The target was the HTH-type transcriptional regulator VirS from Microbulbifer.

Target sequence: MNQIQPDQDSLSEDKPLQQARLSGDPNILDQLLAPPEATSFGIAARVIDVLEQRIGKASLAIRPVASDLSMSTRTLQRRLQEHNLSFAALRDHVRFRHAVHFLKDTALSVDGISRILDFSDRTSFTSAFKRWTGMSPTGYRRQVRQRF

Starting minibinder: MLTDYEKFEYIAFVIIHIVAKEQGEGEEVMREAAFYGPENEKIGVKKILFKYLKNKKFKKKILKIYKKFFLGQ

This is the structural model for those sequences.
């Protein structure tokens, strides 16, 4: 019994005890940071997998991605909405992660990165990166490389 | 192919970003992620998660979404 001191650790409610440790103070923080035991995080994980496989190889538009998942776009959007997610948000995060890697660790041009990440043009990529971070891709690249 | 841990990081980061955007901090979260993890080749999701879970306002919203993903609520 870690901190179950009476002042807060009133995790003595037997019925929710196991789940209370997942929702309680320090223990929930530890479990939130630990990898989950489940092999599936539902539809969000499947969307992330498909987007990762498509980077640099195929369109990242919702229709082809939904087709890879054997769903209509409407069904995919509905299932993500149930978890307060959207396809656009998940795609933004996948694109963001790769954009950061490409800008930091490679010599790819901004135009080249835009094409790999399936933006319609360089301006669309630049606008998205500014929307995400408040910085241009070139500005980020210059700043992150000065630190290393 | 992403590991289960990497998928956890993605989803956790998405959750943080959703909550932070509601409070006008969306750009800050993304900038911190882009700069915070220089030793690994990954964005610094764990440190951002710690930062936002220490803030009671963000913690409540983050845990609500987290429970829907991992605890089936």

All structures and binding effects described here were computed rather than measured.

The first variant, V to I at position 14, R to E at 31 and A to S at 34, was predicted to rank far below the starting design, the initial incumbent. Binder V14 had packed against target L90 and H93, while binder R31 and A34 had hydrogen-bonded to target T133 and Y140, respectively. No reliable pose emerged, and no single substitution could be blamed.

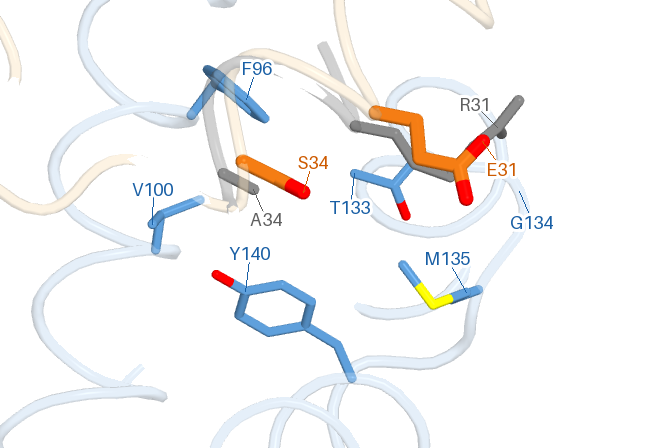
A to S at position 34 and R to E at 31, old side chains gray and new orange, with target F96, T133 and Y140 in blue. The close-ups each come from a single predicted structure, whose polar contacts are dashed; the text goes by what most predictions agree on, which may be fewer bonds.

The computed effect of F to I at position 8, E to N at 27 and A to W at 34 was strongly unfavorable. Binder F8 had lain along target L32 to P36, and binder A34 against target F96 and Y140. Tryptophan may have crowded the latter site, though the variant could not be placed with confidence.

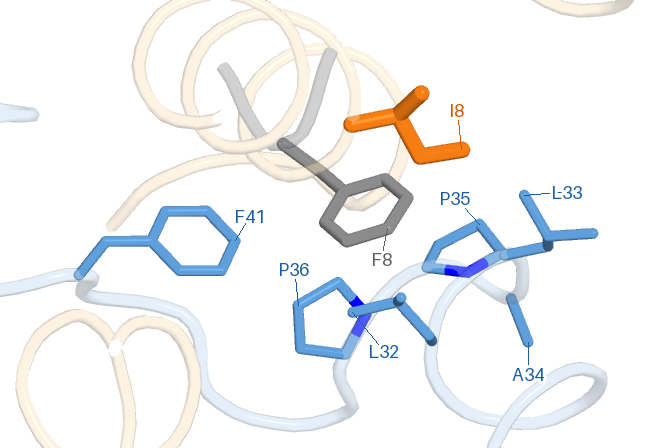
F to I at position 8, overlaid on the earlier pose beside target L32 to P36.

The variant with M to N at position 1, L to Y at 2 and A to L at 33 was expected to bind far less tightly than the incumbent. Binder L2 had touched target E52, and binder A33 target F96. Leucine was perhaps too large at 33, but there was no dependable structure to check.

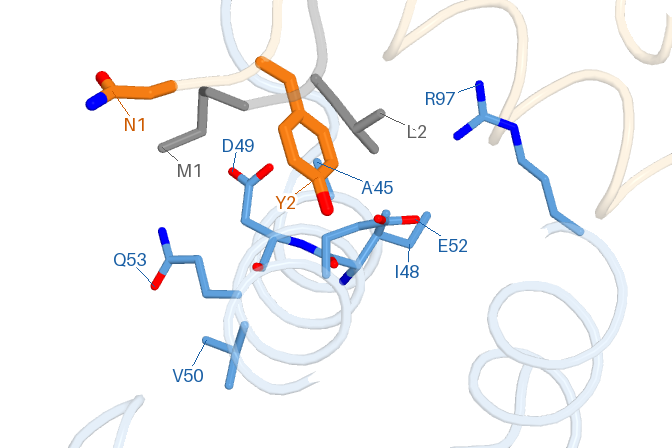
L to Y at position 2 and M to N at 1, overlaid on the earlier pose near target D49, E52 and Q53.

In the prediction, E to K at position 6 with F to V at 35 made binding much weaker. Binder E6 had no stable partner, whereas F35 had spread across target M135, Y140, Q143, V144 and R147. Valine would cover less surface, although its placement remained uncertain.

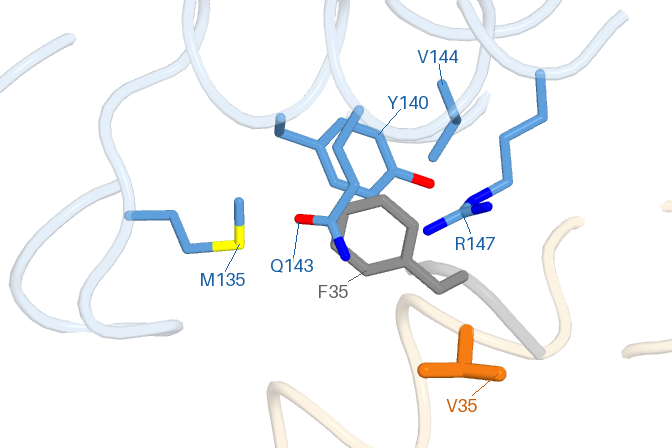
F to V at position 35, with target M135, Y140 and R147.

For F to W at position 13 with L to Y at 49, the predicted outcome was a large loss of affinity. Binder F13 had rested on target H93 and F96; tryptophan only grazed H93, and position 49 stayed marginal. The binder shifted, possibly to accommodate the larger rings.

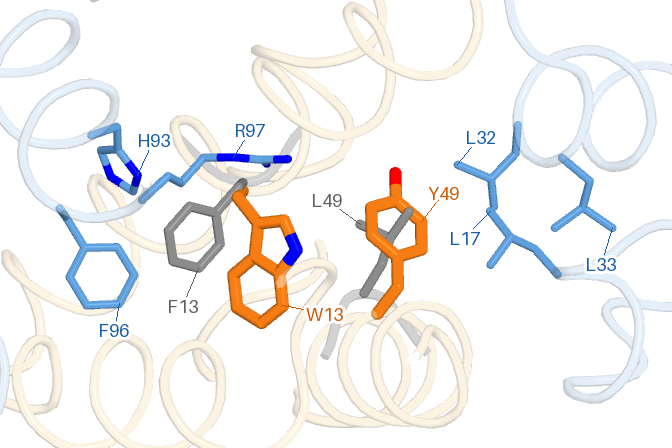
F to W at position 13 and L to Y at 49, with target L32, H93 and F96.

Modelling placed M to F at position 30 with I to W at 43 far below the incumbent. Phenylalanine kept methionine's contacts and added target T133, but tryptophan lost isoleucine's hold on target F96 as the pose moved. That lost hydrophobic packing may have outweighed the gain.

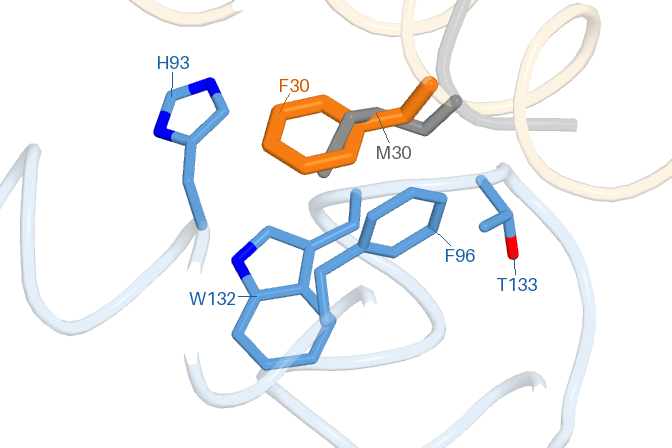
M to F at position 30, with target H93, F96, W132 and T133.

The modelled effect of A to S at position 34 with F to K at 35 was highly unfavorable. Serine preserved alanine's contacts, including the backbone hydrogen bond to target Y140. Lysine left phenylalanine's broad patch and merely brushed target K104, suggesting that a charged side chain suited this largely nonpolar surface poorly.

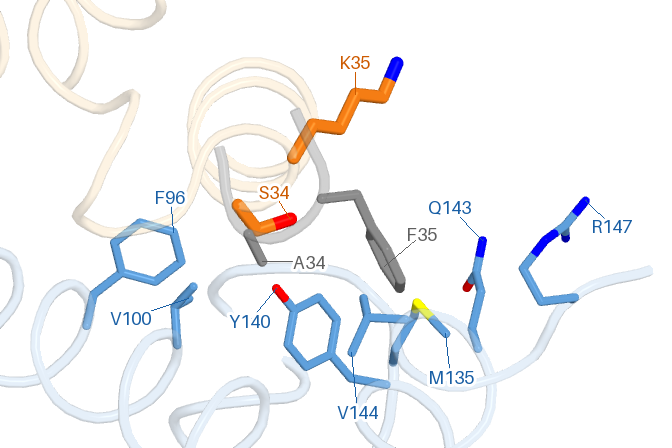
A to S at position 34 and F to K at 35, with target F96, Y140 and R147.

The variant with F to L at position 50 and F to N at 69 was expected to bind more tightly, and became the incumbent. Binder F69 had packed against target A44, H83 and L85; asparagine stayed against H83 and hydrogen-bonded to its backbone, which a phenyl ring cannot do. Position 50 remained peripheral. The new bond plausibly helped, though neither substitution was tried alone.

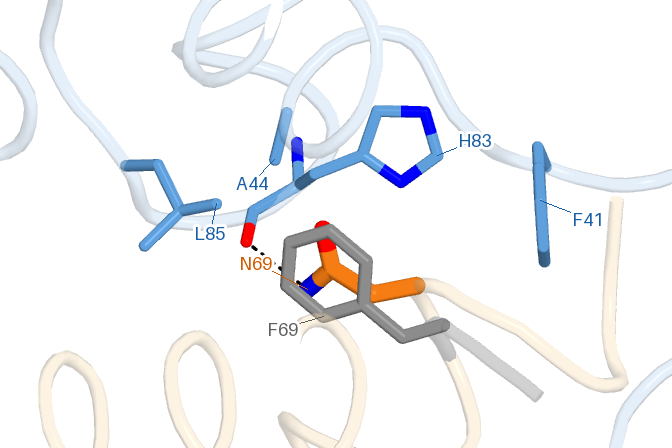
F to N at position 69, with target A44, H83 and L85.

Y to G at position 10 with I to V at 11 was predicted to weaken binding greatly. Binder Y10 had contacted target I48, H93, V94 and R97, and binder I11 target A44, A45 and I48. No convincing pose remained. Trimming both neighbors removed packing surface, and glycine may also have loosened the first helix.

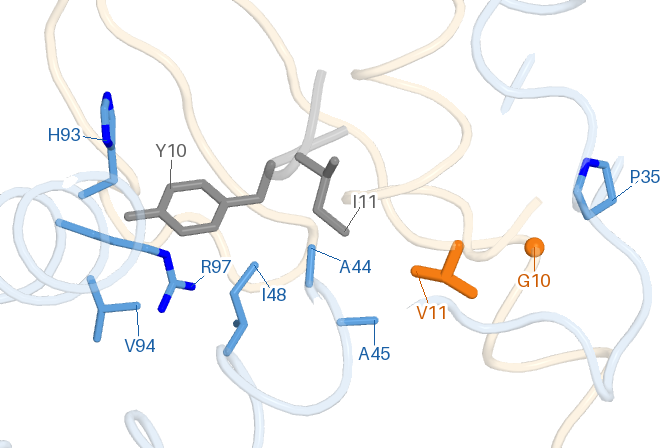
Y to G at position 10 and I to V at 11, overlaid on the earlier pose near target A44, I48 and H93.

For I to Y at position 18 with R to G at 31, the prediction was a steep fall in affinity. Tyrosine, like isoleucine, made only glancing contact. Glycine gave up arginine's packing on target T133 and M135 and its bond to the T133 backbone, probably leaving the second helix less well anchored.

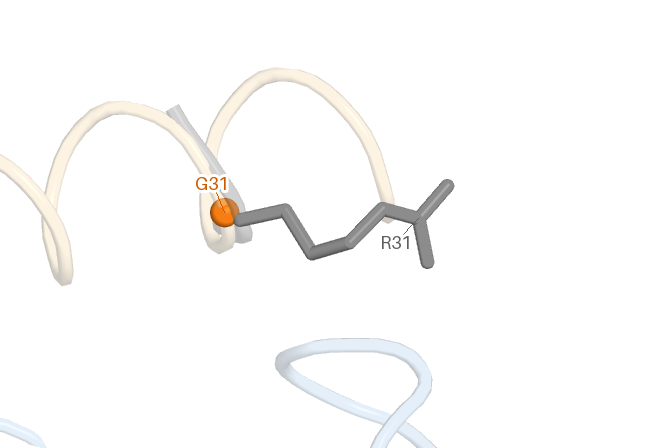
R to G at position 31, with the old binder overlaid on the new pose and no target residue near enough to draw.

Computation put A to I at position 12, K to R at 59 and Q to A at 73 about level with the incumbent, which was retained. Binder positions 12 and 59 hardly engaged the target before or after. Alanine at 73 lost a hydrogen bond to target S40, apparently either dispensable or offset as the pose changed.

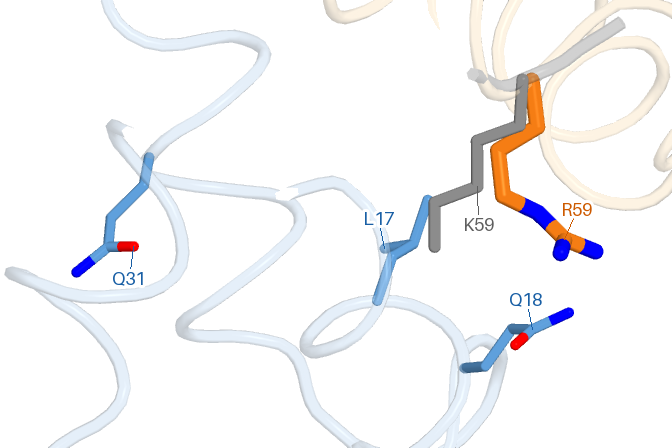
K to R at position 59, with target L17, Q18 and Q31.

The predicted effect of Y to W at position 10 with K to Y at 59 was roughly neutral, and neither was kept. Tryptophan lost tyrosine's bonds to the backbone of target H93 and V94 but packed against target F96 and R97, perhaps an even trade. Binder Y59 only skimmed target I28.

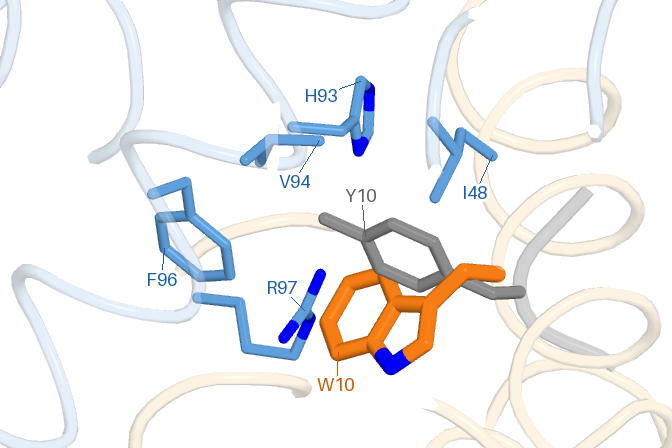
Y to W at position 10, with target H93, F96 and R97.

The variant with V to Q at position 14, G to F at 26 and K to D at 42 was expected to bind much less tightly. Binder K42 had sat near the like-charged target R97, so aspartate looked reasonable, yet no trustworthy pose resulted. Putting polar glutamine where binder V14 had met target L90 and H93 was one possible cost.

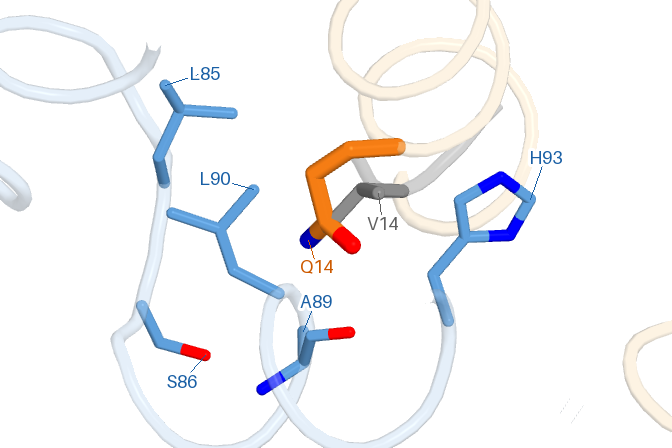
V to Q at position 14, with target A89, L90 and H93.

As modelled, E to L at position 27, R to M at 31 and E to F at 41 made binding far weaker. Leucine and methionine preserved the local packing, but the hydrogen bond to target T133 vanished, and phenylalanine found no partner. In the altered pose, binder F35 also left target M135 and Y140. Nonpolar contact alone seemed insufficient here.

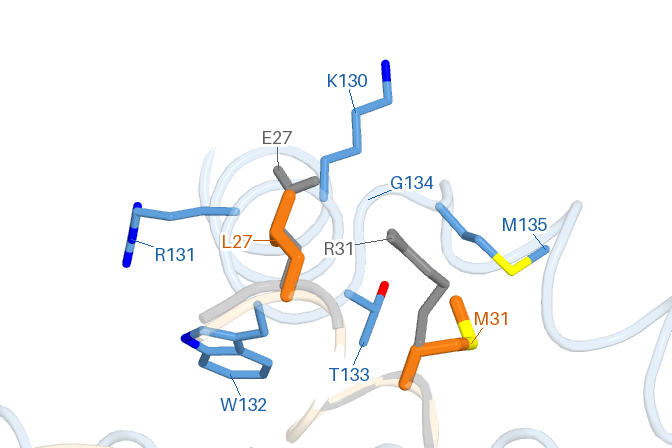
E to L at position 27 and R to M at 31, with target T133 and M135.

For Y to S at position 10 with E to Q at 27, the predicted outcome was a gain of affinity, and both were carried forward. Serine exchanged tyrosine's wide contacts for packing and a hydrogen bond at target H93. Glutamine stayed against target T133 and bonded to the backbone of target K130 and R131; its amide can donate hydrogen bonds, as glutamate's carboxylate cannot. The binder also resettled, bringing its V14 onto target A89 and its I18 onto target L85, so the benefit may have been distributed.

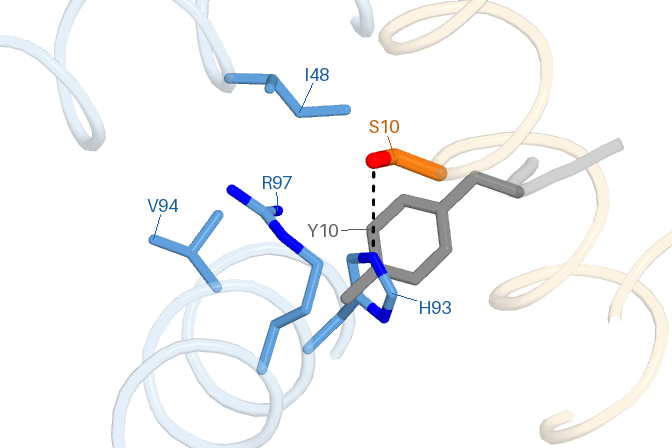
Y to S at position 10, with target I48, H93 and R97.

The prediction placed E to I at position 9, L to K at 50 and I to F at 62 above the incumbent, and all three were kept. Binder I9 and F62 lightly touched target L33 and L32, respectively, while lysine retained target L29 but lost L33. Elsewhere, binder Y5 bonded to the target L33 backbone and binder P38 met target V100 and H101, although binder F35 shed much of its packing. The substituted residues' own contacts did not explain the gain.

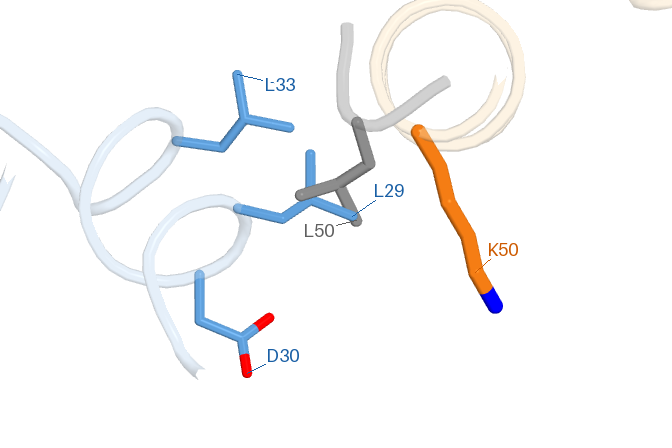
L to K at position 50, with target L29, D30 and L33.

The computed effect of Y to W at position 5, F to D at 13 and A to K at 34 was severely unfavorable. Aspartate gained a hydrogen bond to target H93, but tryptophan lost the one to target L33. Lysine lost both the packing on target F96 and the backbone bond to target Y140, consistent with a site sized for alanine.

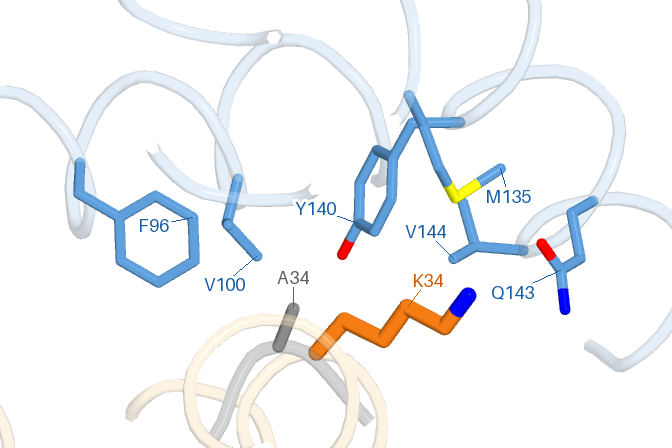
A to K at position 34, with target F96 and Y140.

The variant with L to V at position 63 and K to R at 68 was expected to bind about as well as the incumbent, which stayed. Valine gave up leucine's packing on target I28 and L32. Arginine kept lysine's contacts with target H83 and N84 and added packing on the latter, possibly compensating.

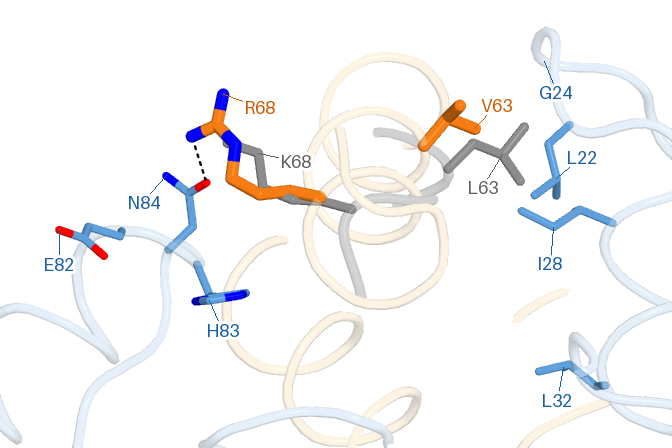
K to R at position 68 and L to V at 63, with target I28, L32, H83 and N84.

For F to A at position 13 with R to K at 31, the prediction was essentially unchanged affinity, and neither was adopted. Alanine scarcely reached target H93, and lysine traded the bond to target T133 for packing on target M135. Neither the ring nor that bond therefore appeared essential in this background; the retained positive charge at 31 may have mattered more.

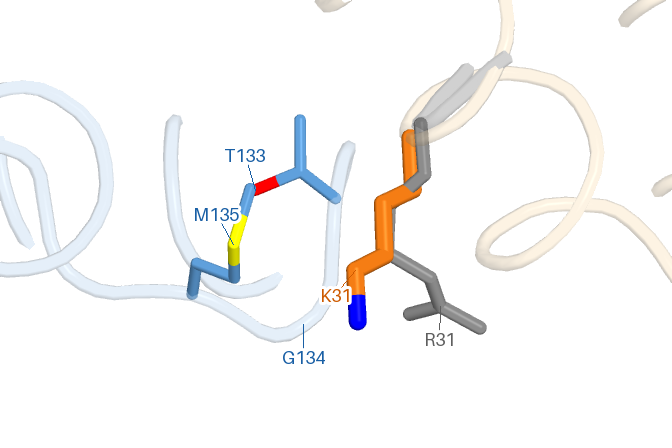
R to K at position 31, with target T133, G134 and M135.

The best design carried E to I at position 9, Y to S at 10, E to Q at 27, F to K at 50 (by way of L), I to F at 62 and F to N at 69. It was predicted to bind far better than the start, with a confidently modelled interface.

Final sequence: MLTDYEKFISIAFVIIHIVAKEQGEGQEVMREAAFYGPENEKIGVKKILKKYLKNKKFKKKFLKIYKKNFLGQ

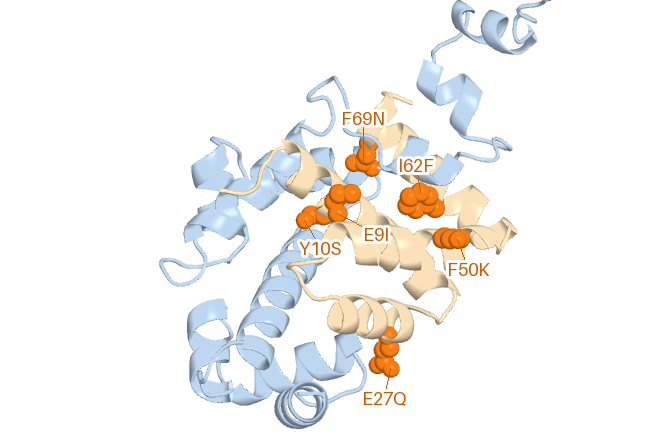
The final complex, with the target pale blue, the binder pale orange and side chains differing from the start as orange spheres.

Since substitutions always came in groups, the lessons for single positions remained inferences. The predictions favored aliphatic side chains at binder positions 11, 14 and 18, against target A44, I48, L85, A89 and L90. Around target F96 and Y140, they favored binder M30 and small alanines at 33 and 34, followed by F35. Binder F8, L49 and Y66 supplied hydrophobic cover for target L29, L32 and L33.

Polar side chains were favored where they had partners: binder S10 with target H93, binder Q27 with the backbone of target K130 and R131, and binder N69 with that of target H83. Binder K7, E39, E41 and K46 formed salt bridges with target D49, K104, R97 and D30, respectively, and position 31 accepted arginine or lysine. The predictions disfavored variants that enlarged binder positions 33 or 34, replaced its V14 or F35, put glycine at 10, or removed the positive charge at 31.